Target, an MmcQ/YjbR family DNA-binding protein from Actinomycetospora: MATIEDVLSLGSSLERSYPVHVRRCLKFRVGQIVYVAFSLDETVMGFAFPKEERAALVAAQPDRFRLPRASELRFHWVEADLATLDPVEAREFVVDAWRMVVPKKLTRAYDLAHPHGPG

Starting antibody Fv, numbered sequentially along each chain: VH: QVQLQESGGDLVKPGGSLRLSCAASGFTFKSYYMNWVRQAPGKGLEWLSSISDDGSDINYADSVKGRFTISRDNAKNSLYLQMNSLRAEDTAVYYCAREKKKSFFAIWLDYWGQGTLVTVSS VL: QSALTQPPSASGSPGQSVTISCTGTSSDVRGYSFVSWYQQHPGKAPKLMIYEDSERPSGVPDRFSGSKSGNTASLTVSGLQAEDEADYFCSSDINEEYFVFGGGTKLTVL

The two are predicted to dock like this:
Amino acid sequence: MATIEDVLSLGSSLERSYPVHVRRCLKFRVGQIVYVAFSLDETVMGFAFPKEERAALVAAQPDRFRLPRASELRFHWVEADLATLDPVEAREFVVDAWRMVVPKKLTRAYDLAHPHGPG
Amino acid sequence: QVQLQESGGDLVKPGGSLRLSCAASGFTFKSYYMNWVRQAPGKGLEWLSSISDDGSDINYADSVKGRFTISRDNAKNSLYLQMNSLRAEDTAVYYCAREKKKSFFAIWLDYWGQGTLVTVSS
Amino acid sequence: QSALTQPPSASGSPGQSVTISCTGTSSDVRGYSFVSWYQQHPGKAPKLMIYEDSERPSGVPDRFSGSKSGNTASLTVSGLQAEDEADYFCSSDINEEYFVFGGGTKLTVL
């Protein structure tokens, strides 16, 4: 099962990414864009995810993923219970979320440097 | 029942100081971010400052930064605003307001006090 | 630092519907994630009517509704009643760090 510790270093090491606490909740940002956020009790990870694909993800795995609140449905966003993820999977979601908020040049540079993914 | 009661509004001269208080009851005060908002006579609302539940995260509007200090005493269920170097444009009704959050992204002000009037005049 | 634009006034007859708009500027669009609406009767504190664009707190009648499309939010008051005569302010949080308010709309019931 994954925890914040499994993904925390990515929040600071991915290009242009920085971690910040907003209203005591940890978030990973690029500029002003939040691409990962955690619940206050650190059990739920929200992350950038294509809205066109998220309904299928939640329908296939409703014990692991959920749609965001109605007011947040307009964002490319989905939520996961961290305890239902393994650490490798959690890190892959974080990197994929980051890819959605940076230019393609940066994602290509990352992939060249990490041919086996984030680890 | 959530209640917020401001006090300490008064008439002061420009350059003076004033300390506002907000007494909270009917909820677990120490679990909430709190905010100050003001309204000049006949004008709209202006957000001034916020303070986290434990006091460690504080934000100010540019218009008051360096002159106003927000603080709280969770043992007394009280919020404070110390106002220094007061100016005529600080004349307003000052409200304390409780912050609410239910999502990763949104906050709003769900309960407001009745306000206390501060008048800054020669 | 106000970045939300509201009409200064709106009016309607009893029983009708009135919509009040709240528009962010293009320079502030990234900072306006969610809109809340506050009603203020003369001499009284503001009261929360809508949060998260369209949610009503307990105790707010369902004739108050909110919506948002692009960087424009709307408050609609249907079945207009005399007690709805008040000032209405929209507000948005900026990255959950601070709030901005619209200039307010005075709603008159004719």
């Amino acid at each position: 099962m994954a925890t914040i510790e499994d993904v925390l270093s990515l929040g600071s090491s991915l290009e242009r990414s920085y971690p910040v606490h907003v209203r005591r909740c940890l978030k990973f940002r690029v500029g002003q864009i939040v691409y990962v956020a955690f619940s206050l009790d650190e059990t739920v990870m929200g992350f950038a995810f294509p809205k066109e694909e998220r309904a299928a993800l939640v329908a296939a795995q409703p014990d692991r993923f959920r749609l965001p609140r109605a007011s947040e449905l307009r964002f490319h966003w989905v939520e996961a219970d961290l305890a239902t993820l393994d650490p490798v999977e959690a890190r892959e979601f974080v990197v994929d979320a980051w890819r959605m908020v940076v230019p393609k040049k940066l994602t290509r540079a990352y992939d060249l440097a990490h041919p086996h993914g984030p680890g | 029942q959530v209640q917020l009661q401001e006090s300490g509004g008064d008439l002061v001269k420009p350059g003076g100081s004033l300390r506002l208080s907000c007494a909270a009851s009917g909820f677990t005060f120490k679990s909430y971010y709190m905010n100050w908002v003001r309204q000049a006579p006949g004008k709209g609302l202006e957000w001034l400052s916020s303070i986290s539940d434990d006091g460690s995260d504080i934000n100010y509007a540019d218009s008051v930064k360096g002159r106003f200090t927000i603080s709280r005493d969770n043992a007394k269920n009280s919020l404070y605003l110390q106002m220094n170097s007061l100016r005529a444009e600080d004349t307003a009704v000052y409200y304390c307001a409780r912050e609410k959050k239910k999502s990763f992204f949104a906050i709003w002000l769900d309960y407001w006090g009745q306000g206390t009037l501060v008048t800054v005049s020669s | 630092q106000s970045a939300l634009t509201q009409p200064p006034s709106a009016s309607g007859s009893p029983g009708q519907s009135v919509t009040i708009s709240c528009t962010g500027t293009s320079s502030d669009v990234r900072g306006y994630s969610f809109v809340s609406w506050y009603q203020q009767h003369p001499g009284k504190a503001p009261k929360l009517m809508i949060y998260e664009d369209s949610e009503r707190p307990s105790g707010v009648p369902d004739r108050f509704s909110g919506s948002k499309s692009g960087n424009t939010a709307s408050l609609t008051v249907s079945g207009l009643q005399a007690e709805d005569e008040a000032d209405y302010f929209c507000s948005s949080d900026i990255n959950e760090e601070y709030f901005v308010f619209g200039g307010g709309t005075k709603l008159t019931v004719l």

All structures and changes in binding here come from computation, not measurement.

## Variant 1

Q: Heavy D57 grazes target R23, heavy I107 rests against it, and heavy F105 meets target V34, E72 and W77. Is the variant with heavy D57->E, F105->L and I107->L a poorer predicted binder than the starting design?

A: Yes, far poorer. No reliable pose emerges, so contacts cannot explain the loss.

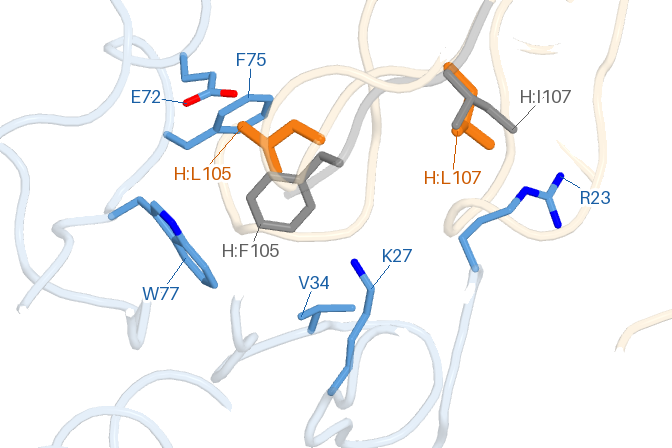
Heavy F105->L and I107->L near target R23, V34 and W77, with old side chains gray, new ones orange and target residues blue. Here and below, any dashes link polar atoms that lie close in one sampled model; some don't hold up in repeat predictions, and the text doesn't count them.

## Variant 2

Q: Heavy Y33 leans on target R23, while light E96 contacts target V22 and R23 and pairs with K27. What do heavy Y33->D and light E96->N do to predicted affinity?

A: They reduce it sharply. The complex cannot be modelled confidently, leaving the cause open.

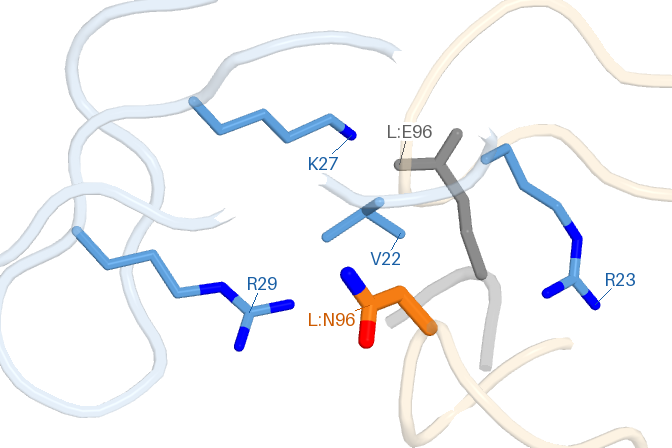
Light E96->N, laid onto the earlier pose, near target R23 and K27.

## Variant 3

Q: In CDR-H3, heavy K102 touches target R69. Heavy F104 covers target A37, F38, S39, V44 and E79, and its backbone bonds to K27. Do heavy K102->P and F104->L give a stronger or weaker predicted binder?

A: A stronger one, and both carry forward. Proline keeps the R69 contact, and leucine gives up only V44. Proline may stiffen the loop while removing a positive charge beside arginine, though neither substitution is tested alone.

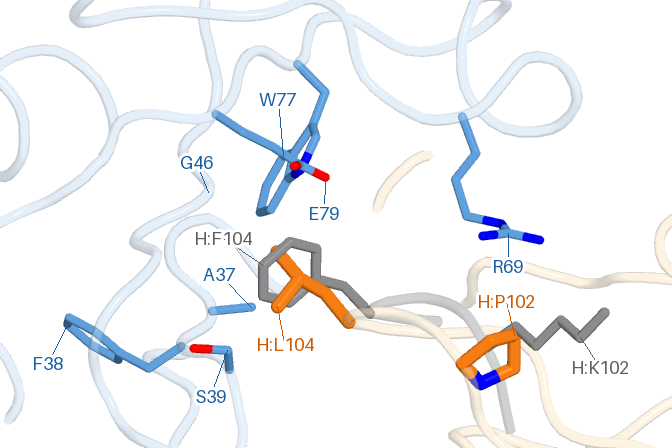
Heavy F104->L and K102->P near target A37, F38 and R69.

## Variant 4

Q: Heavy D57 brushes target R23 and R24, heavy F105 meets target V34, A37 and W77, and light N95 hydrogen-bonds to target Q32. With heavy D57->E, heavy F105->K and light N95->K, is predicted binding poorer than in the best design so far?

A: Yes, much poorer, despite a salt bridge from heavy E57 to target R23. Heavy K105 brings charge against target F75 and W77, and light K95 approaches positive target R29. Both placements are probably costly.

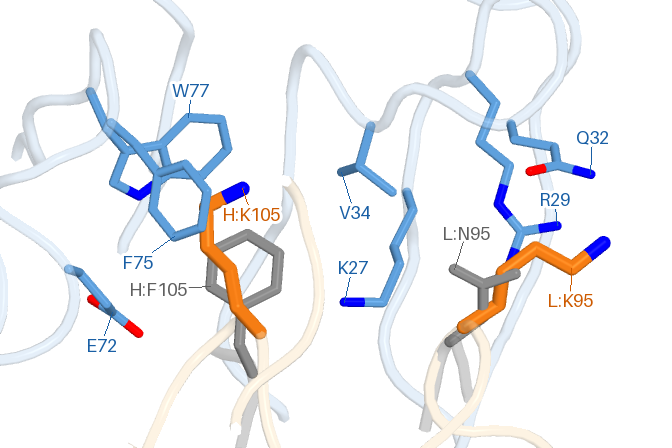
Heavy F105->K and light N95->K near target R29, F75 and W77.

## Variant 5

Q: Heavy L104 bonds to target K27 through its backbone, light G31 has no steady contact, and light F34 touches target S71, E72 and F75. How do heavy L104->P, light G31->S and light F34->W affect predicted affinity?

A: It falls steeply, and no dependable pose remains. Proline lacks a backbone NH and restricts the loop, which might disrupt the K27 bond.

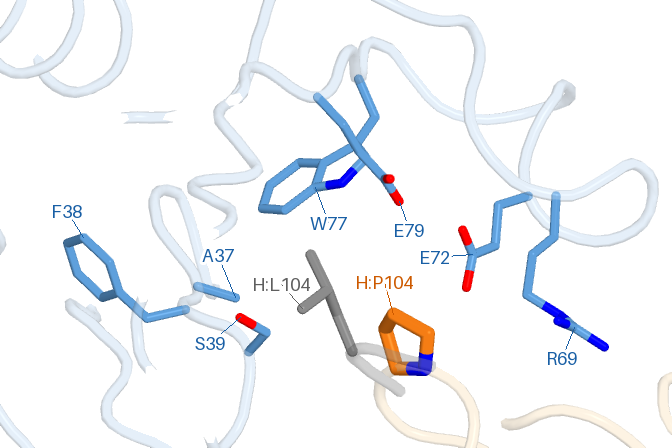
Heavy L104->P, laid onto the earlier pose, near target A37, F38 and S39.

## Variant 6

Q: Heavy P102 touches target R69, heavy F105 target V34, A37 and W77, and light F34 target S71, E72 and F75. Do heavy P102->L, heavy F105->W and light F34->R strengthen or weaken predicted binding?

A: They weaken it greatly. Tryptophan hydrogen-bonds to E72 but leaves V34 and A37, leucine only skims R69, and arginine keeps just S71. Lost packing likely outweighs the new bond.

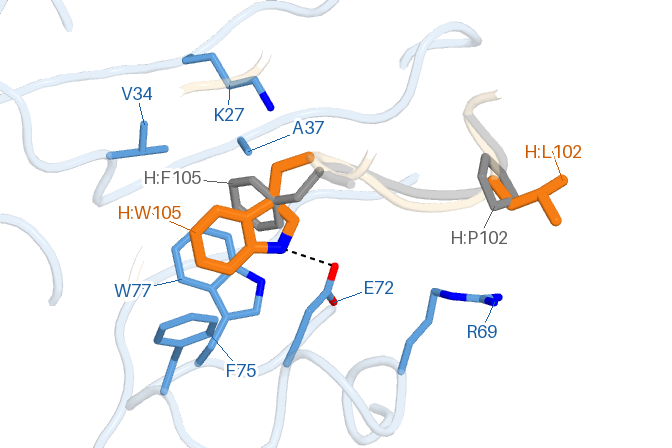
Heavy F105->W and P102->L near target R69, E72 and W77.

## Variant 7

Q: Heavy D54 forms a salt bridge with target R24, and light F34 lies against target S71, E72 and F75. Is the variant with heavy D54->Y and light F34->I a poorer predicted binder?

A: Yes, by a wide margin. Tyrosine finds no steady partner, and isoleucine reaches only S71. Losing the charge pair and the ring's reach could both matter.

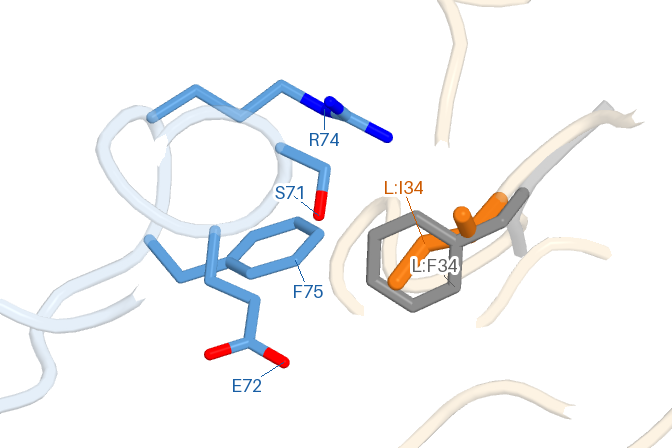
Light F34->I near target S71, E72 and F75.

## Variant 8

Q: In CDR-L1, light Y32 touches target V34, F75 and W77. Light I94 has no lasting contact. What do light Y32->Q and I94->V do to predicted affinity?

A: They raise it, and both are kept. Glutamine trades W77 for target I33 and hydrogen-bonds to the V34 backbone, plausibly because its slim amide can reach the strand. Valine still makes no steady contact, though it could help indirectly.

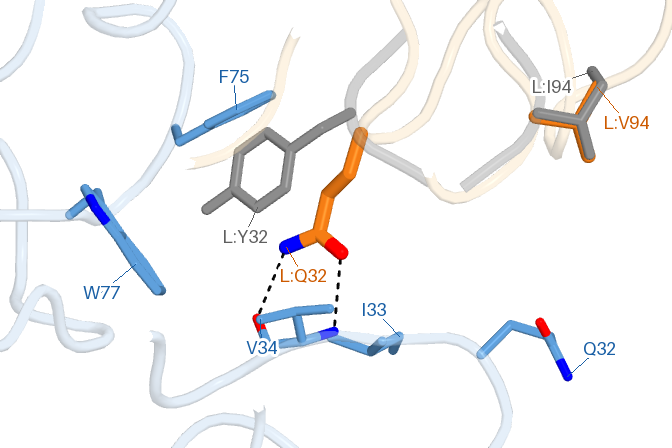
Light Y32->Q and I94->V near target I33, V34 and F75.

## Variant 9

Q: Heavy L104 contacts target K27, A37, S39 and E79, and heavy F105 sits against target V34, E72, F75 and W77. Do heavy L104->Y and F105->Y make a stronger or weaker predicted binder than the best design so far?

A: A far weaker one. Heavy Y104 adds target C25, F38 and V44 but leaves E79. Heavy Y105 hydrogen-bonds to W77 and E79 but leaves V34 and F75. The new bonds may not repay burying a hydroxyl.

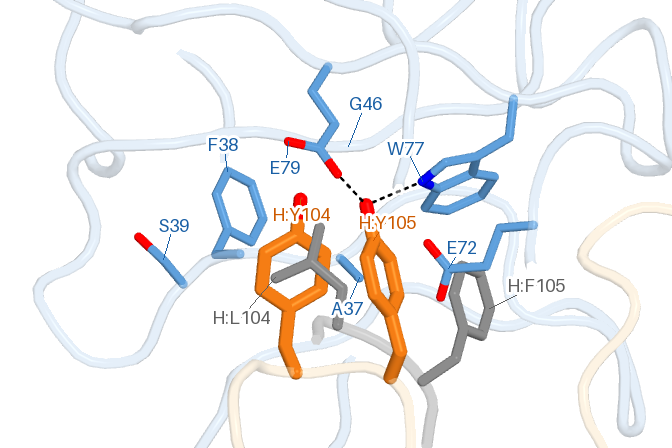
Heavy L104->Y and F105->Y near target F38, W77 and E79.

## Variant 10

Q: Heavy I107 grazes target R23, and light Q32 holds target I33, V34 and F75. Do heavy I107->F and light Q32->G yield a poorer predicted binder?

A: Yes, a poorer one. Phenylalanine settles against R23, but glycine only brushes F75. Losing glutamine's packing and its bond to V34 is a likely cause.

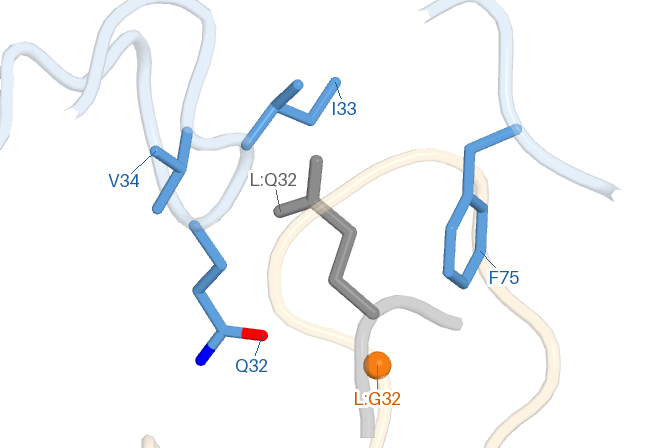
Light Q32->G near target I33, V34 and F75.

## Variant 11

Q: Heavy L104 contacts target K27, A37, S39 and E79, heavy I107 skims target R23, and light D53 pairs with target R74. What happens to predicted affinity with heavy L104->M, heavy I107->R and light D53->S?

A: It drops sharply, with no trustworthy pose. Adding positive charge near R23 and removing R74's acidic partner may both hurt.

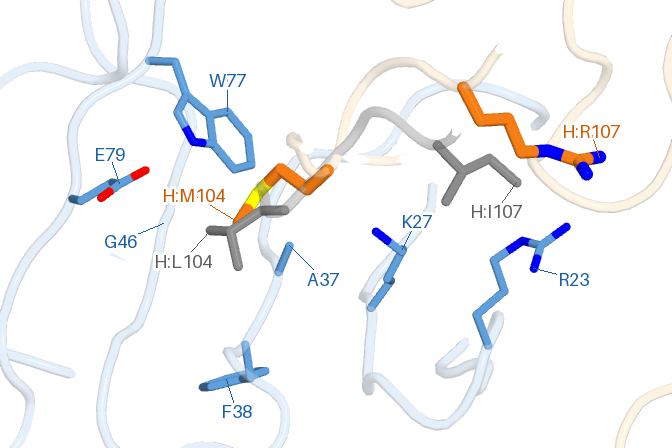
Heavy L104->M and I107->R near target R23, K27 and A37.

## Variant 12

Q: Heavy F105 (against target V34, E72, F75 and W77) and light F34 (against target S71, E72 and F75) share a patch. Do heavy F105->M and light F34->L strengthen or weaken predicted binding?

A: They weaken it. Methionine loses V34, and leucine retains only S71. Both remain hydrophobic, so shape probably matters here too.

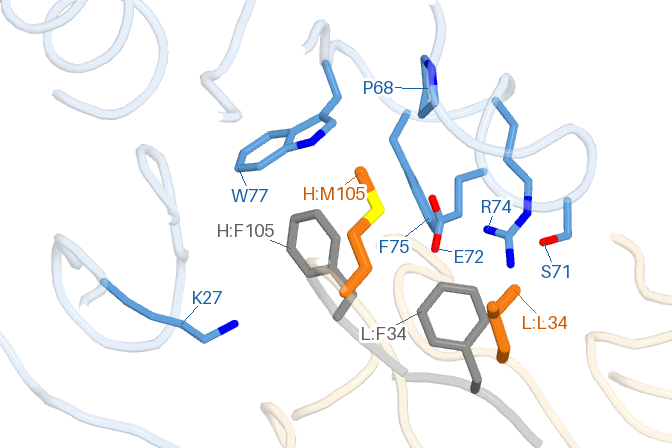
Heavy F105->M and light F34->L near target S71, F75 and W77.

## Variant 13

Q: Light Q32 bonds to the target V34 backbone, and light F99 brushes target R23. Is the variant with light Q32->Y and F99->L a poorer predicted binder?

A: Yes, far poorer. Tyrosine regains target W77 and bonds to the H76 backbone instead, while leucine loses touch with R23. Heavy L104 also leaves target A37, S39 and E79, suggesting that CDR-H3 shifts.

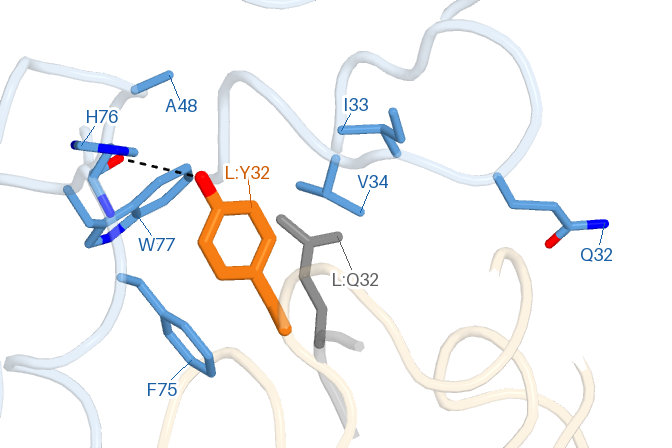
Light Q32->Y near target V34, H76 and W77.

## Variant 14

Q: Heavy F105 meets target V34, E72, F75 and W77. Light E97 touches target V22 and R23 and pairs with R29. What do heavy F105->Y and light E97->D do to predicted affinity?

A: They reduce it greatly. Aspartate loses V22 but keeps the salt bridge. Tyrosine again leaves V34 and F75, suggesting that its hydroxyl displaces the ring.

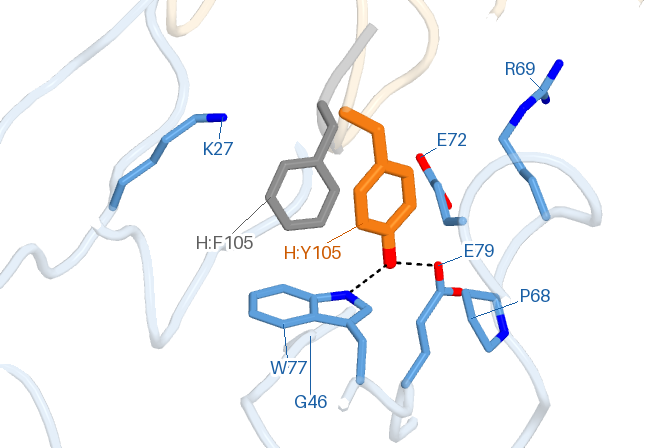
Heavy F105->Y near target E72, W77 and E79.

## Variant 15

Q: Heavy K101 touches target R23 near positive K27, heavy L104 contacts target K27, A37, S39 and E79, and heavy F105 meets target V34, E72, F75 and W77. Do heavy K101->W, L104->V and F105->W give a stronger or weaker predicted binder?

A: A weaker one. Heavy W101 adds target C25, and heavy W105 keeps phenylalanine's partners. Valine loses S39 and E79, so it may be too short.

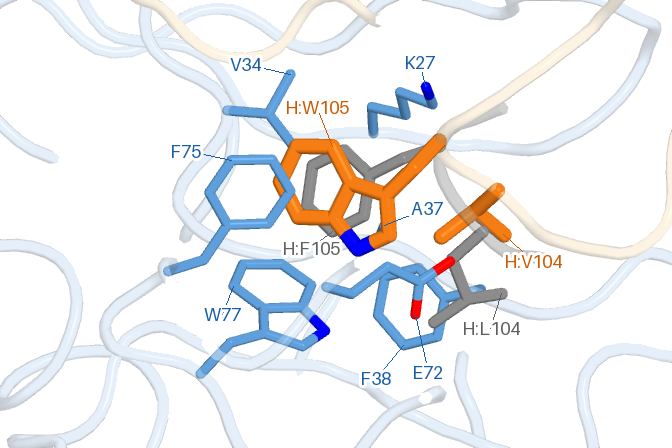
Heavy L104->V and F105->W near target A37, F75 and W77.

## Variant 16

Q: Heavy S103 touches target R69 and bonds to E72, light G31's backbone bonds to target R74, and light E96 pairs with target K27. Do heavy S103->F, light G31->Y and light E96->Q yield a poorer predicted binder?

A: No, a better one, and all are kept. Phenylalanine lies against target S39, V44 and E79 instead. Tyrosine adds target I33 while keeping the R74 bond, and glutamine holds K27 by a hydrogen bond. The added ring packing may drive the gain.

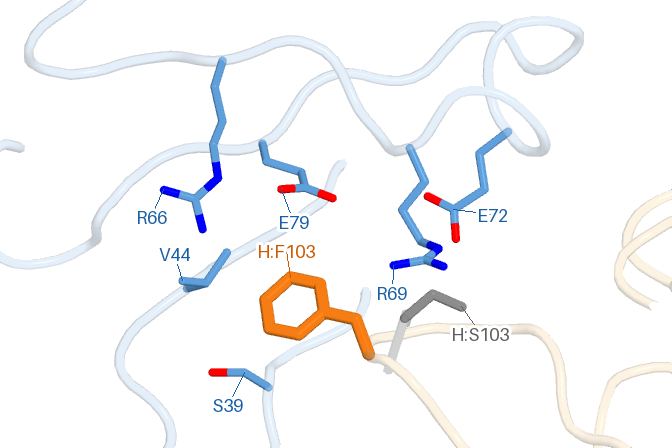
Heavy S103->F near target S39, V44 and E79.

## What the predictions favor

Variant 16 is the best overall, with a confidently modelled interface and far stronger predicted binding than the start. It carries heavy K102->P, S103->F and F104->L, and light G31->Y, Y32->Q, I94->V and E96->Q.

Final sequence: VH: QVQLQESGGDLVKPGGSLRLSCAASGFTFKSYYMNWVRQAPGKGLEWLSSISDDGSDINYADSVKGRFTISRDNAKNSLYLQMNSLRAEDTAVYYCAREKKPFLFAIWLDYWGQGTLVTVSS VL: QSALTQPPSASGSPGQSVTISCTGTSSDVRYQSFVSWYQQHPGKAPKLMIYEDSERPSGVPDRFSGSKSGNTASLTVSGLQAEDEADYFCSSDVNQEYFVFGGGTKLTVL

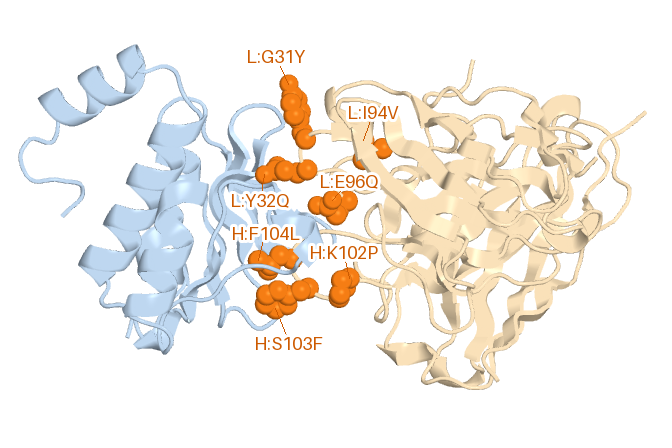
The final complex, with the target pale blue, the binder pale orange and changed side chains as orange spheres.

Because substitutions come in groups, each preference is an inference. The predictions favor a hydrophobic CDR-H3 tip: proline at heavy 102 against target R69, phenylalanine at 103 over V44, leucine at 104 beside F38 and S39, and phenylalanine at 105 against V34, F75 and W77.

On the light chain, they favor tyrosine at 31 against target I33, glutamine at 32 for the V34 backbone, and phenylalanine at 34 against S71 and F75. Neutral glutamine at light 96 appears sufficient for target K27.

The target's arginines appear to want acidic partners: heavy E99 for R23, heavy D53 and D54 for R24, and light E97, E52 and D53 for R29, R69 and R74, respectively.

The predictions disfavor removing those acids, adding positive charge near the arginines, or trading hydrophobic packing for extra hydrogen bonds. Every variant that replaces heavy F105 or light F34 is predicted to bind more weakly, so both rings are best kept.